# Designing a nanobody against a phage NlpC/P60 peptidase

Our target is the phage cell wall peptidase, NlpC/P60, from Sphingomonadales. Residues are numbered sequentially along each chain.

Target sequence: MRDAIVAEARSWIGTPFHWEASVKGVGCDCKGLVAGVARALGLTEAESVFARATAYHRSIDAAYLRQGLAALFDQAEEARPGDVLLLRVGGKAQHLAILTEPGRMIHTYGKGPKCVVEVPMGAIWCAAIDSSWAWRTHNVD

Starting nanobody: EVQLVESGGGVVQPGGSLRLSCVASRITVSNHLMAWYRQTPGNQRDWLATITIVGTLYYADSVKGRFTVSRDNAKNTVYLQMNSLRPEDTALYYCRDDFREYWGQGTLVTVSS

Backbone model:
């Protein structure tokens, strides 16, 4: 599953930043990237929570993101490839990225490159990690 | 419990083709993320391909364009079609249910002249 998550996230590289969007190659924000990965895997509950944030909450709120992660993901003690990283920006845990390799992440940021990119995590981003979240494995029996 | 049974391995010449099968029980393969891996002696298992619940396909760069993953829901079976086989493709091949984190027993593929 982790390899499929990373492969899907990488397929979004170059998608322009757009608030409240989740359309590969057209536009997404950080939540929309997570929703897009969930959609490609068939994880409909995760897609709904992260794609529909605008229906209930326009601004990014640390409590809202953490609530959605806690409801649908398992918090990890140590980040592994494919995990969703909750990152602090301006002192608030209000940004999401996907870890691809040790020390590398995929994200899209409105004040940065303004599209989905895979970047090395420098000291600033490593220090900004609030928490790490593993995609929940289903028991369908 | 989940059971995954791989078959279709064998000895083939370079440039040849094989089709591996993974028959599942106690899960429905179309409701799971199903994947293929391979392992050579003394090494970790390498990911090759995944088919998702919605039918999206992913491949490792080493096999892209040569291998194709597919499924037959009526037979509850996942396939790996392997074309243009090379000596470095010699390995034990595993089917995995990524949701249940369950491995099959593997099927051996040997590519030699």
């Amino acid at each position: 599953m982790r390899d499929a998550i990373v492969a899907e996230a990488r397929s979004w590289i170059g998608t322009p930043f757009h608030w409240e969007a989740s359309v590969k190659g057209v536009g997404c924000d950080c939540k929309g990237l997570v929703a897009g990965v969930a959609r490609a895997l068939g994880l409909t509950e995760a897609e709904s929570v992260f794609a529909r944030a605008t229906a209930y909450h326009r601004s990014i709120d640390a409590a809202y993101l953490r609530q959605g992660l806690a409801a649908l993901f398992d918090q990890a003690e140590e980040a592994r490839p494919g995990d969703v990283l909750l990152l602090r920006v301006g002192g608030k845990a209000q940004h999401l990225a996907i870890l691809t390799e040790p020390g590398r992440m995929i994200h899209t940021y409105g004040k940065g490159p303004k599209c989905v990119v895979e970047v090395p995590m420098g000291a600033i981003w490593c220090a900004a990690i609030d928490s790490s979240w593993a995609w929940r494995t289903h028991n369908v029996d | 419990e989940v059971q995954l049974v791989e078959s279709g391995g064998g000895v083939v010449q370079p440039g040849g083709s094989l089709r591996l099968s993974c028959v599942a029980s106690r899960i429905t393969v179309s409701n799971h993320l199903m994947a293929w891996y391979r392992q050579t002696p003394g090494n970790q298992r390498d990911w090759l391909a995944t088919i998702t619940i919605v039918g999206t396909l992913y491949y490792a760069d080493s096999v892209k364009g040569r291998f194709t993953v597919s499924r037959d829901n009526a037979k509850n079976t996942v396939y790996l079609q392997m074309n243009s086989l090379r000596p470095e493709d010699t390995a034990l091949y595993y089917c995995r249910d990524d949701f249940r984190e369950y491995w099959g027993q593997g099927t051996l593929v040997t590519v030699s002249s």

Nobody has measured binding here: every structure and every outcome I describe is computed by a structure prediction model.

## 1. Ile53→Met and Arg100→Tyr

We begin with two substitutions in the binder, Ile53→Met in CDR2 and Arg100→Tyr in CDR3. This variant ranks lower than the starting design, which stays the running best. In the starting design, Ile53 makes only light contact with the target's Leu41 and Gly42, while Arg100 lies against Asn139. The model doesn't settle on a placement for the variant, so its new contacts are unknown. The Tyr gives up a positive charge, which may matter, but the two changes can't be separated.

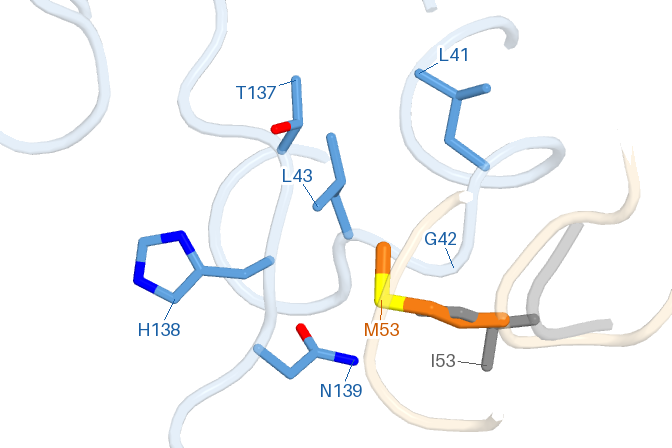
Ile53→Met near target residues Leu41, Gly42, Leu43, Thr137, His138 and Asn139, with the old side chain gray, the new one orange and the target blue. The close-ups each come from a single predicted structure, whose polar contacts are dashed; the text goes by what most predictions agree on, which may be fewer bonds.

## 2. Val54→Ser and Phe99→Tyr

Now take the starting design again and make Val54→Ser in CDR2 with Phe99→Tyr in CDR3. Predicted affinity is lower, and the running best is unchanged. Val54 packs against the target's Ala40; Phe99 sits among Met1, Leu43 and His138. Ser is smaller and more polar than Val, and Tyr adds a hydroxyl to a largely greasy setting, so weaker nonpolar packing is a plausible reason. The variant's own pose is too uncertain to confirm it.

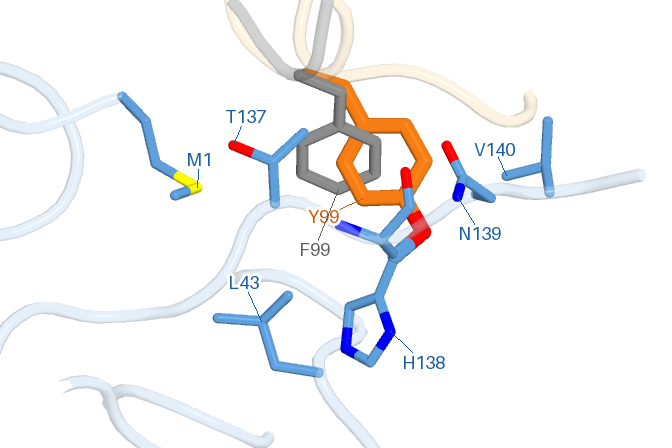
Phe99→Tyr, with target residues Met1, Leu43, Thr137, His138, Asn139 and Val140.

## 3. Phe99→Tyr and Arg100→Asn

Phe99→Tyr returns, this time beside Arg100→Asn, its neighbor in CDR3. The variant comes out behind in the prediction, so we keep the starting design. Before the change, Phe99 packs on Met1, Leu43 and His138 of the target, and Arg100 on Asn139. Asn is shorter than Arg and uncharged, so lost reach may contribute. Again the model gives no dependable placement, and the pair leaves the blame shared.

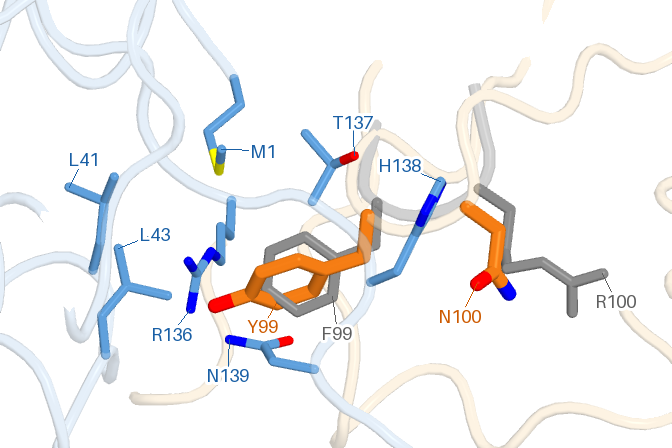
Phe99→Tyr and Arg100→Asn, with target residues Met1, Leu41, Leu43, Arg136, Thr137, His138 and Asn139.

## 4. Thr28→Ile

Here is a single substitution in CDR1: Thr28→Ile. It ranks level with the running best, and the starting design is retained. Thr28 has no steady contact with the target, and neither does Ile28. Swapping a polar side chain for a greasy one probably changes little because this position sits away from the interface.

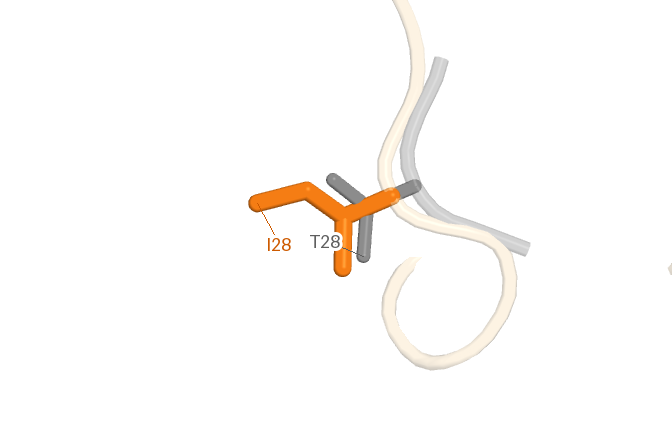
Thr28→Ile, with no target residue close enough to be drawn.

## 5. Ile27→Thr and Asp98→Phe

The next variant combines Ile27→Thr in CDR1 with Asp98→Phe in CDR3. It ranks lower, and the starting design remains in place. Ile27 only grazes the target's Asp141. Asp98 does more: its side chain hydrogen-bonds to the backbone of Met1 and also packs on that residue. Phe can't replace that side-chain hydrogen bond, a likely cost, although the variant's pose is unresolved and Ile27→Thr may contribute.

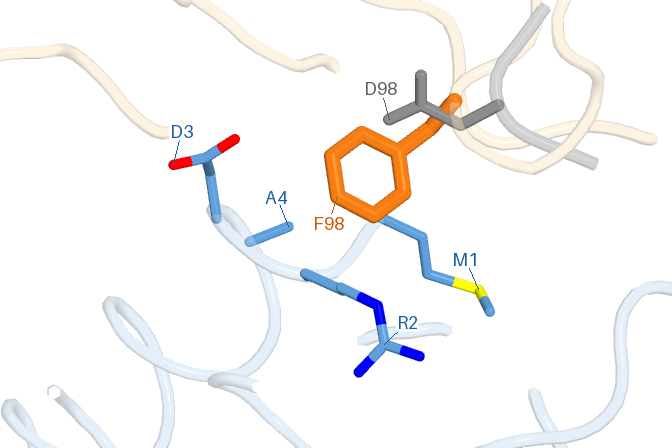
Asp98→Phe, the variant laid onto the earlier design's pose, with target residues Met1, Arg2, Asp3 and Ala4.

## 6. Leu33→Ile

Back to CDR1 for one change, Leu33→Ile. Predicted affinity is far higher, and this variant becomes the running best. Yet the residue's listed contacts are identical: Leu33 and Ile33 both pack on the target's Met1 and Leu41. Elsewhere, the backbone of the binder's Ile53 gains a hydrogen bond with the backbone of Leu41, and Val54 reaches Gly42. The two side chains are the same size and differ in shape, so a better fit is possible, but the contacts alone don't explain so large a gain.

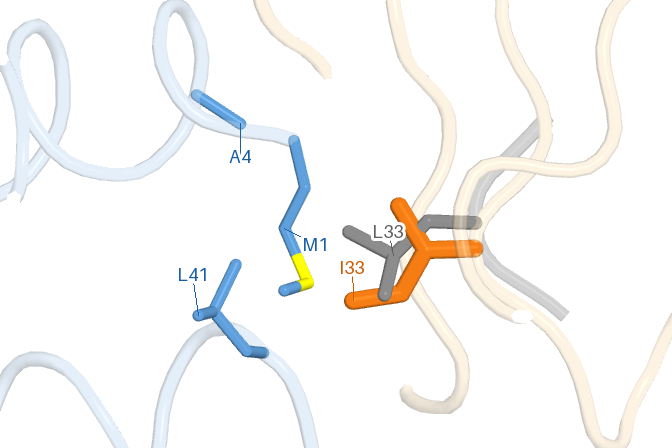
Leu33→Ile, with target residues Met1, Ala4 and Leu41.

## 7. Tyr58→Arg

With Ile33 in place, we try Tyr58→Arg in CDR2. The variant ranks far lower, and the running best stays. Tyr58 packs on Ala4, Ala7 and Glu8 of the target and hydrogen-bonds to Glu8. An Arg could in principle attract Glu8, but its charge suits the two alanines poorly, which may be what costs it. Where the Arg actually goes, the model can't say with confidence.

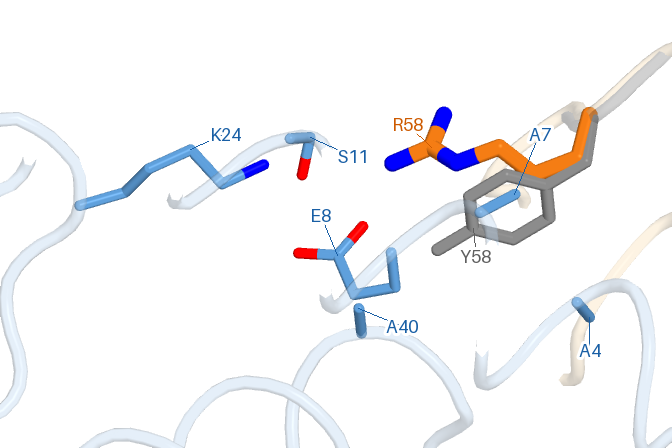
Tyr58→Arg, the variant laid onto the earlier design's pose, with target residues Ala4, Ala7, Glu8, Ser11, Lys24 and Ala40.

## 8. Thr52→Tyr and Val54→Trp

What about larger aromatics in CDR2, Thr52→Tyr together with Val54→Trp? This one comes out far behind in the prediction and is set aside. Thr52 hydrogen-bonds through its side chain to the backbone of the target's Ala40 and packs on Ala40 and Leu41; Val54 packs on Ala40 and Gly42. Both replacements are much bulkier, so crowding is a reasonable guess, with no reliable pose to test it and no way to divide the loss.

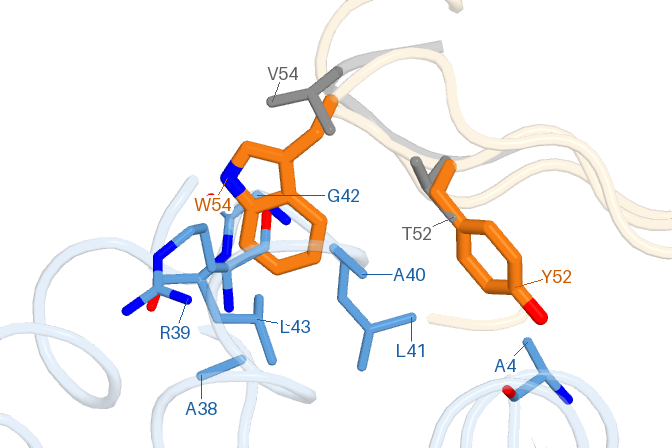
Val54→Trp and Thr52→Tyr, the variant laid onto the earlier design's pose, with target residues Ala4, Ala38, Arg39, Ala40, Leu41, Gly42 and Leu43.

## 9. Ile53→Leu and Tyr58→Leu

Two leucines enter CDR2: Ile53→Leu and Tyr58→Leu. The variant ranks higher and becomes the running best. Leu53 keeps its predecessor's contacts, a backbone hydrogen bond with Leu41 and packing on Gly42. Leu58 gives up the hydrogen bond to Glu8 and the contact with Ala7, but still packs on Ala4 and Glu8. Nearby, the binder's Trp47 now touches Ala7 and Thr56 touches Ala40, while Val54 loses Ala40. A nonpolar side chain plausibly suits the alanines at 58, though the gain belongs to the pair.

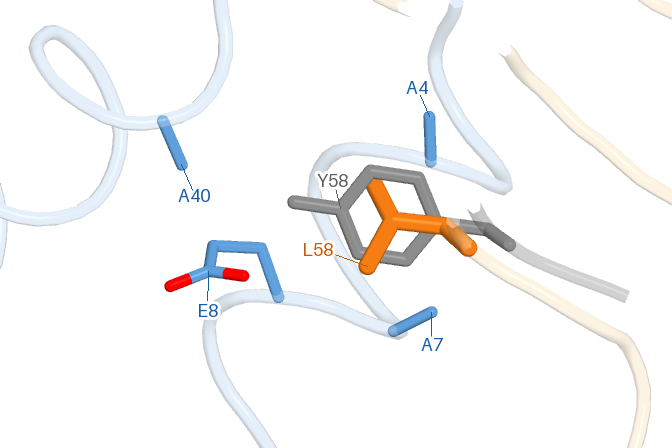
Tyr58→Leu, with target residues Ala4, Ala7, Glu8 and Ala40.

## 10. His32→Arg and Leu53→Tyr

Building on those leucines, we pair His32→Arg in CDR1 with Leu53→Tyr in CDR2. Predicted affinity is far lower, and the running best holds. His32 packs on the target's Asp141, and Leu53 packs on Gly42 while its backbone bonds to Leu41. Arg's charge would seem compatible with Asp141, so the bulkier Tyr is perhaps the likelier problem. That remains a guess, since the variant's pose is unclear.

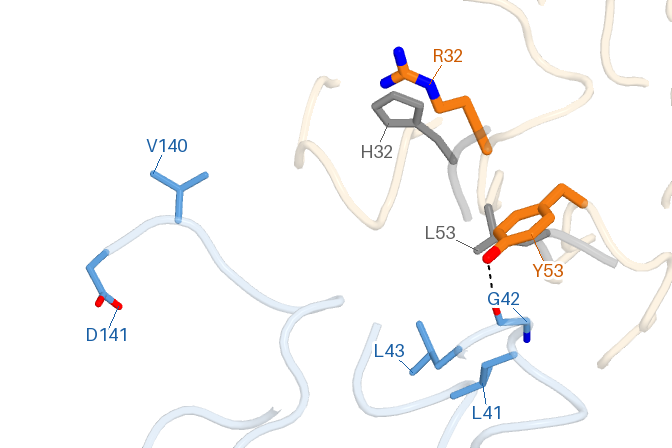
Leu53→Tyr and His32→Arg, with target residues Leu41, Gly42, Leu43, Val140 and Asp141.

## 11. Ile33→Val

Now one small trim in CDR1, Ile33→Val. The variant ranks far lower and isn't carried forward. Ile33 packs on Met1 and Leu41 of the target. Val is also nonpolar but smaller, so it may leave this contact underfilled. The model offers no trustworthy placement for it, so the loss of packing is inferred, not seen.

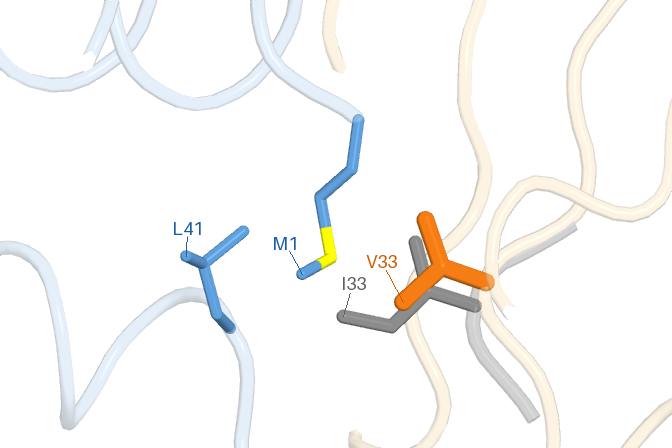
Ile33→Val, with target residues Met1 and Leu41.

## 12. Thr56→Arg and Phe99→Arg

Two arginines come next, Thr56→Arg in CDR2 and Phe99→Arg in CDR3. The variant comes out ahead in the prediction and is the new running best. Thr56 had hydrogen-bonded to the backbone of the target's Ala40; Arg56 gives that up, still packs on Ala40, and forms a salt bridge with Glu8, despite having Lys24's like charge close by. Phe99 had packed on Met1, Thr137 and Val140. Arg99 packs on Met1, Leu43 and Val140, and its side chain hydrogen-bonds to the backbone of Arg136. These new polar contacts may support the gain, which the two substitutions share.

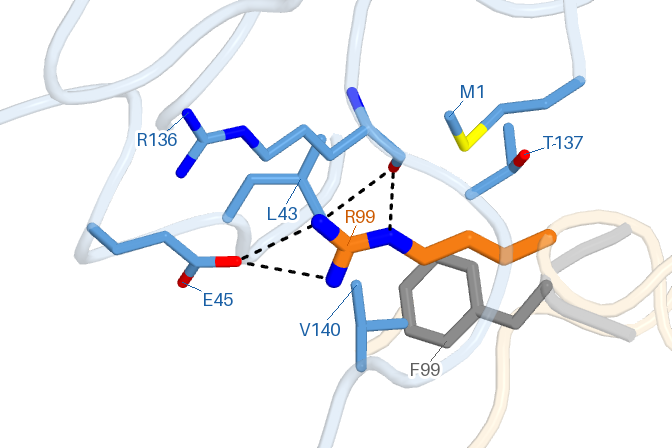
Phe99→Arg, with target residues Met1, Leu43, Glu45, Arg136, Thr137 and Val140.

## 13. Thr50→Arg and Leu53→Gln

Staying in CDR2, consider Thr50→Arg with Leu53→Gln. It ranks far lower, and the running best is kept. Thr50 packs on the target's Ala4, and Leu53 on Gly42, with its backbone bonded to Leu41. The variant puts a long charge at one site and a polar side chain at the other, both plausibly poor matches for these surroundings. Its pose is uncertain, and neither change is isolated.

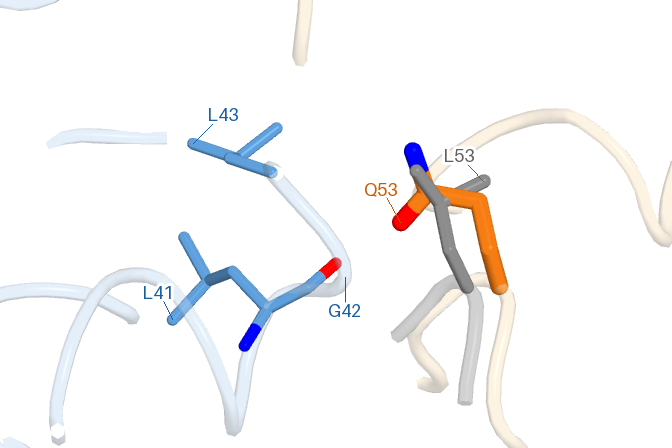
Leu53→Gln, the variant laid onto the earlier design's pose, with target residues Leu41, Gly42 and Leu43.

## 14. Arg56→Thr and Arg99→Tyr

Both recent arginines are replaced here: Arg56→Thr and Arg99→Tyr. Predicted affinity falls far below the running best, which stays. Arg56 holds the salt bridge with the target's Glu8; Arg99 holds the hydrogen bond to the backbone of Arg136. Thr has no charge with which to keep that salt bridge, a likely part of the loss. The model can't place the new side chains confidently, so the shares are unknown.

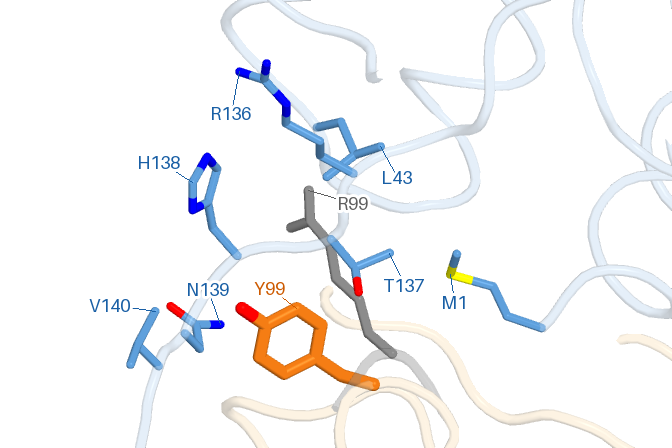
Arg99→Tyr, with target residues Met1, Leu43, Arg136, Thr137, His138, Asn139 and Val140.

## 15. Leu58→Ile and Arg99→Tyr

Arg99→Tyr appears again, now with Leu58→Ile in CDR2. The variant comes out far behind in the prediction, so nothing is carried forward. This time the contacts are visible. Leu58 packs on Ala4, Ala7 and Glu8, whereas Ile58 only brushes them. Tyr99 packs on His138 but loses Met1, Leu43, Val140 and the bond to Arg136's backbone. The backbone bond between Asp98 and Met1 disappears too. Weaker contact at both sites fits the drop, without saying which matters more.

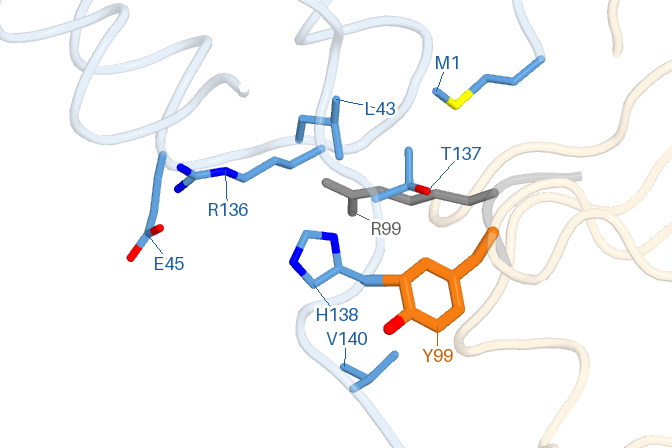
Arg99→Tyr, with target residues Met1, Leu43, Glu45, Arg136, Thr137, His138 and Val140.

## 16. Arg99→Lys

Finally, Arg99→Lys in CDR3, on its own. It ranks lower, leaving the running best unchanged. Lys99 retains the positive charge but has only slight contact with the target's Thr137, Asn139 and Val140, and the hydrogen bond to Arg136's backbone is gone. Asp98 also loses its backbone bond with Met1. Charge alone, it seems, doesn't replace what Arg does here.

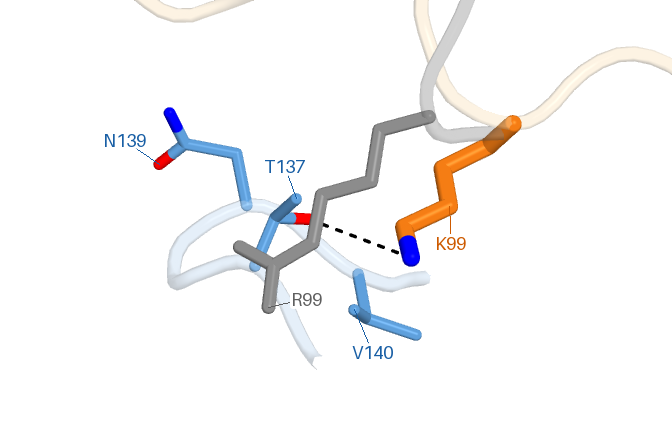
Arg99→Lys, the old binder laid onto the new pose, with target residues Thr137, Asn139 and Val140.

## The overall best

The overall best is the variant with Arg56 and Arg99, which also carries Ile33, Leu53 and Leu58. It ranks far higher than the starting design, and its modelled interface is confident.

Final sequence: EVQLVESGGGVVQPGGSLRLSCVASRITVSNHIMAWYRQTPGNQRDWLATITLVGRLLYADSVKGRFTVSRDNAKNTVYLQMNSLRPEDTALYYCRDDRREYWGQGTLVTVSS

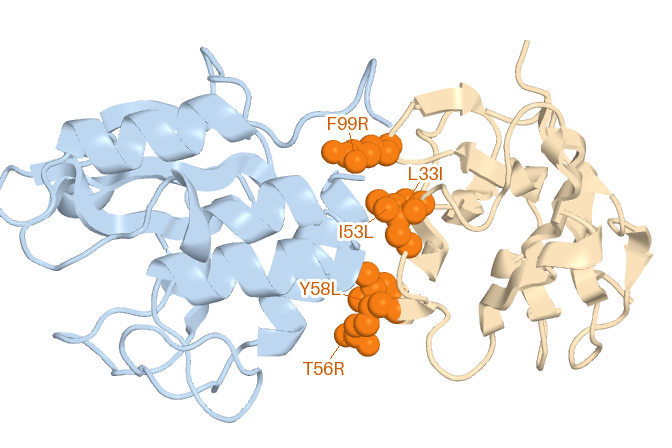
The whole final complex, target pale blue and binder pale orange, with the side chains that differ from the start as orange spheres.

## What this target wants from a binder

The predictions favor a nonpolar CDR1 and CDR2 surface against the target's Ala4, Ala7, Ala40, Leu41 and Gly42. Position 33 has the clearest evidence: Ile is preferred to both Leu and the smaller Val. At 58, Leu works within a favorable pair, while Arg alone is strongly disfavored. At 53, Leu also belongs to that pair; Met, Tyr and Gln all appear in losing pairs, so caution is sensible.

Keep Thr50 and Thr52 small, and Val54 modest and nonpolar, though their alternatives were tested only in combination. Thr52 also supplies a side-chain hydrogen bond to Ala40's backbone.

Around the rim, the predictions favor specific polar contacts. Arg56 can pair with Glu8, and Arg99 can reach Arg136's backbone; Lys99 is a poorer substitute. Asp98 is worth keeping for its bonds to Met1. In the final model, Arg100 forms a salt bridge with Asp141, another reason to retain it, although its replacements were never tested alone. Position 28 appears free to vary, at least from Thr to Ile.

Avoid charge against the alanines, bulky aromatics beside Ala40 and Gly42, and the assumption that similar side chains are interchangeable.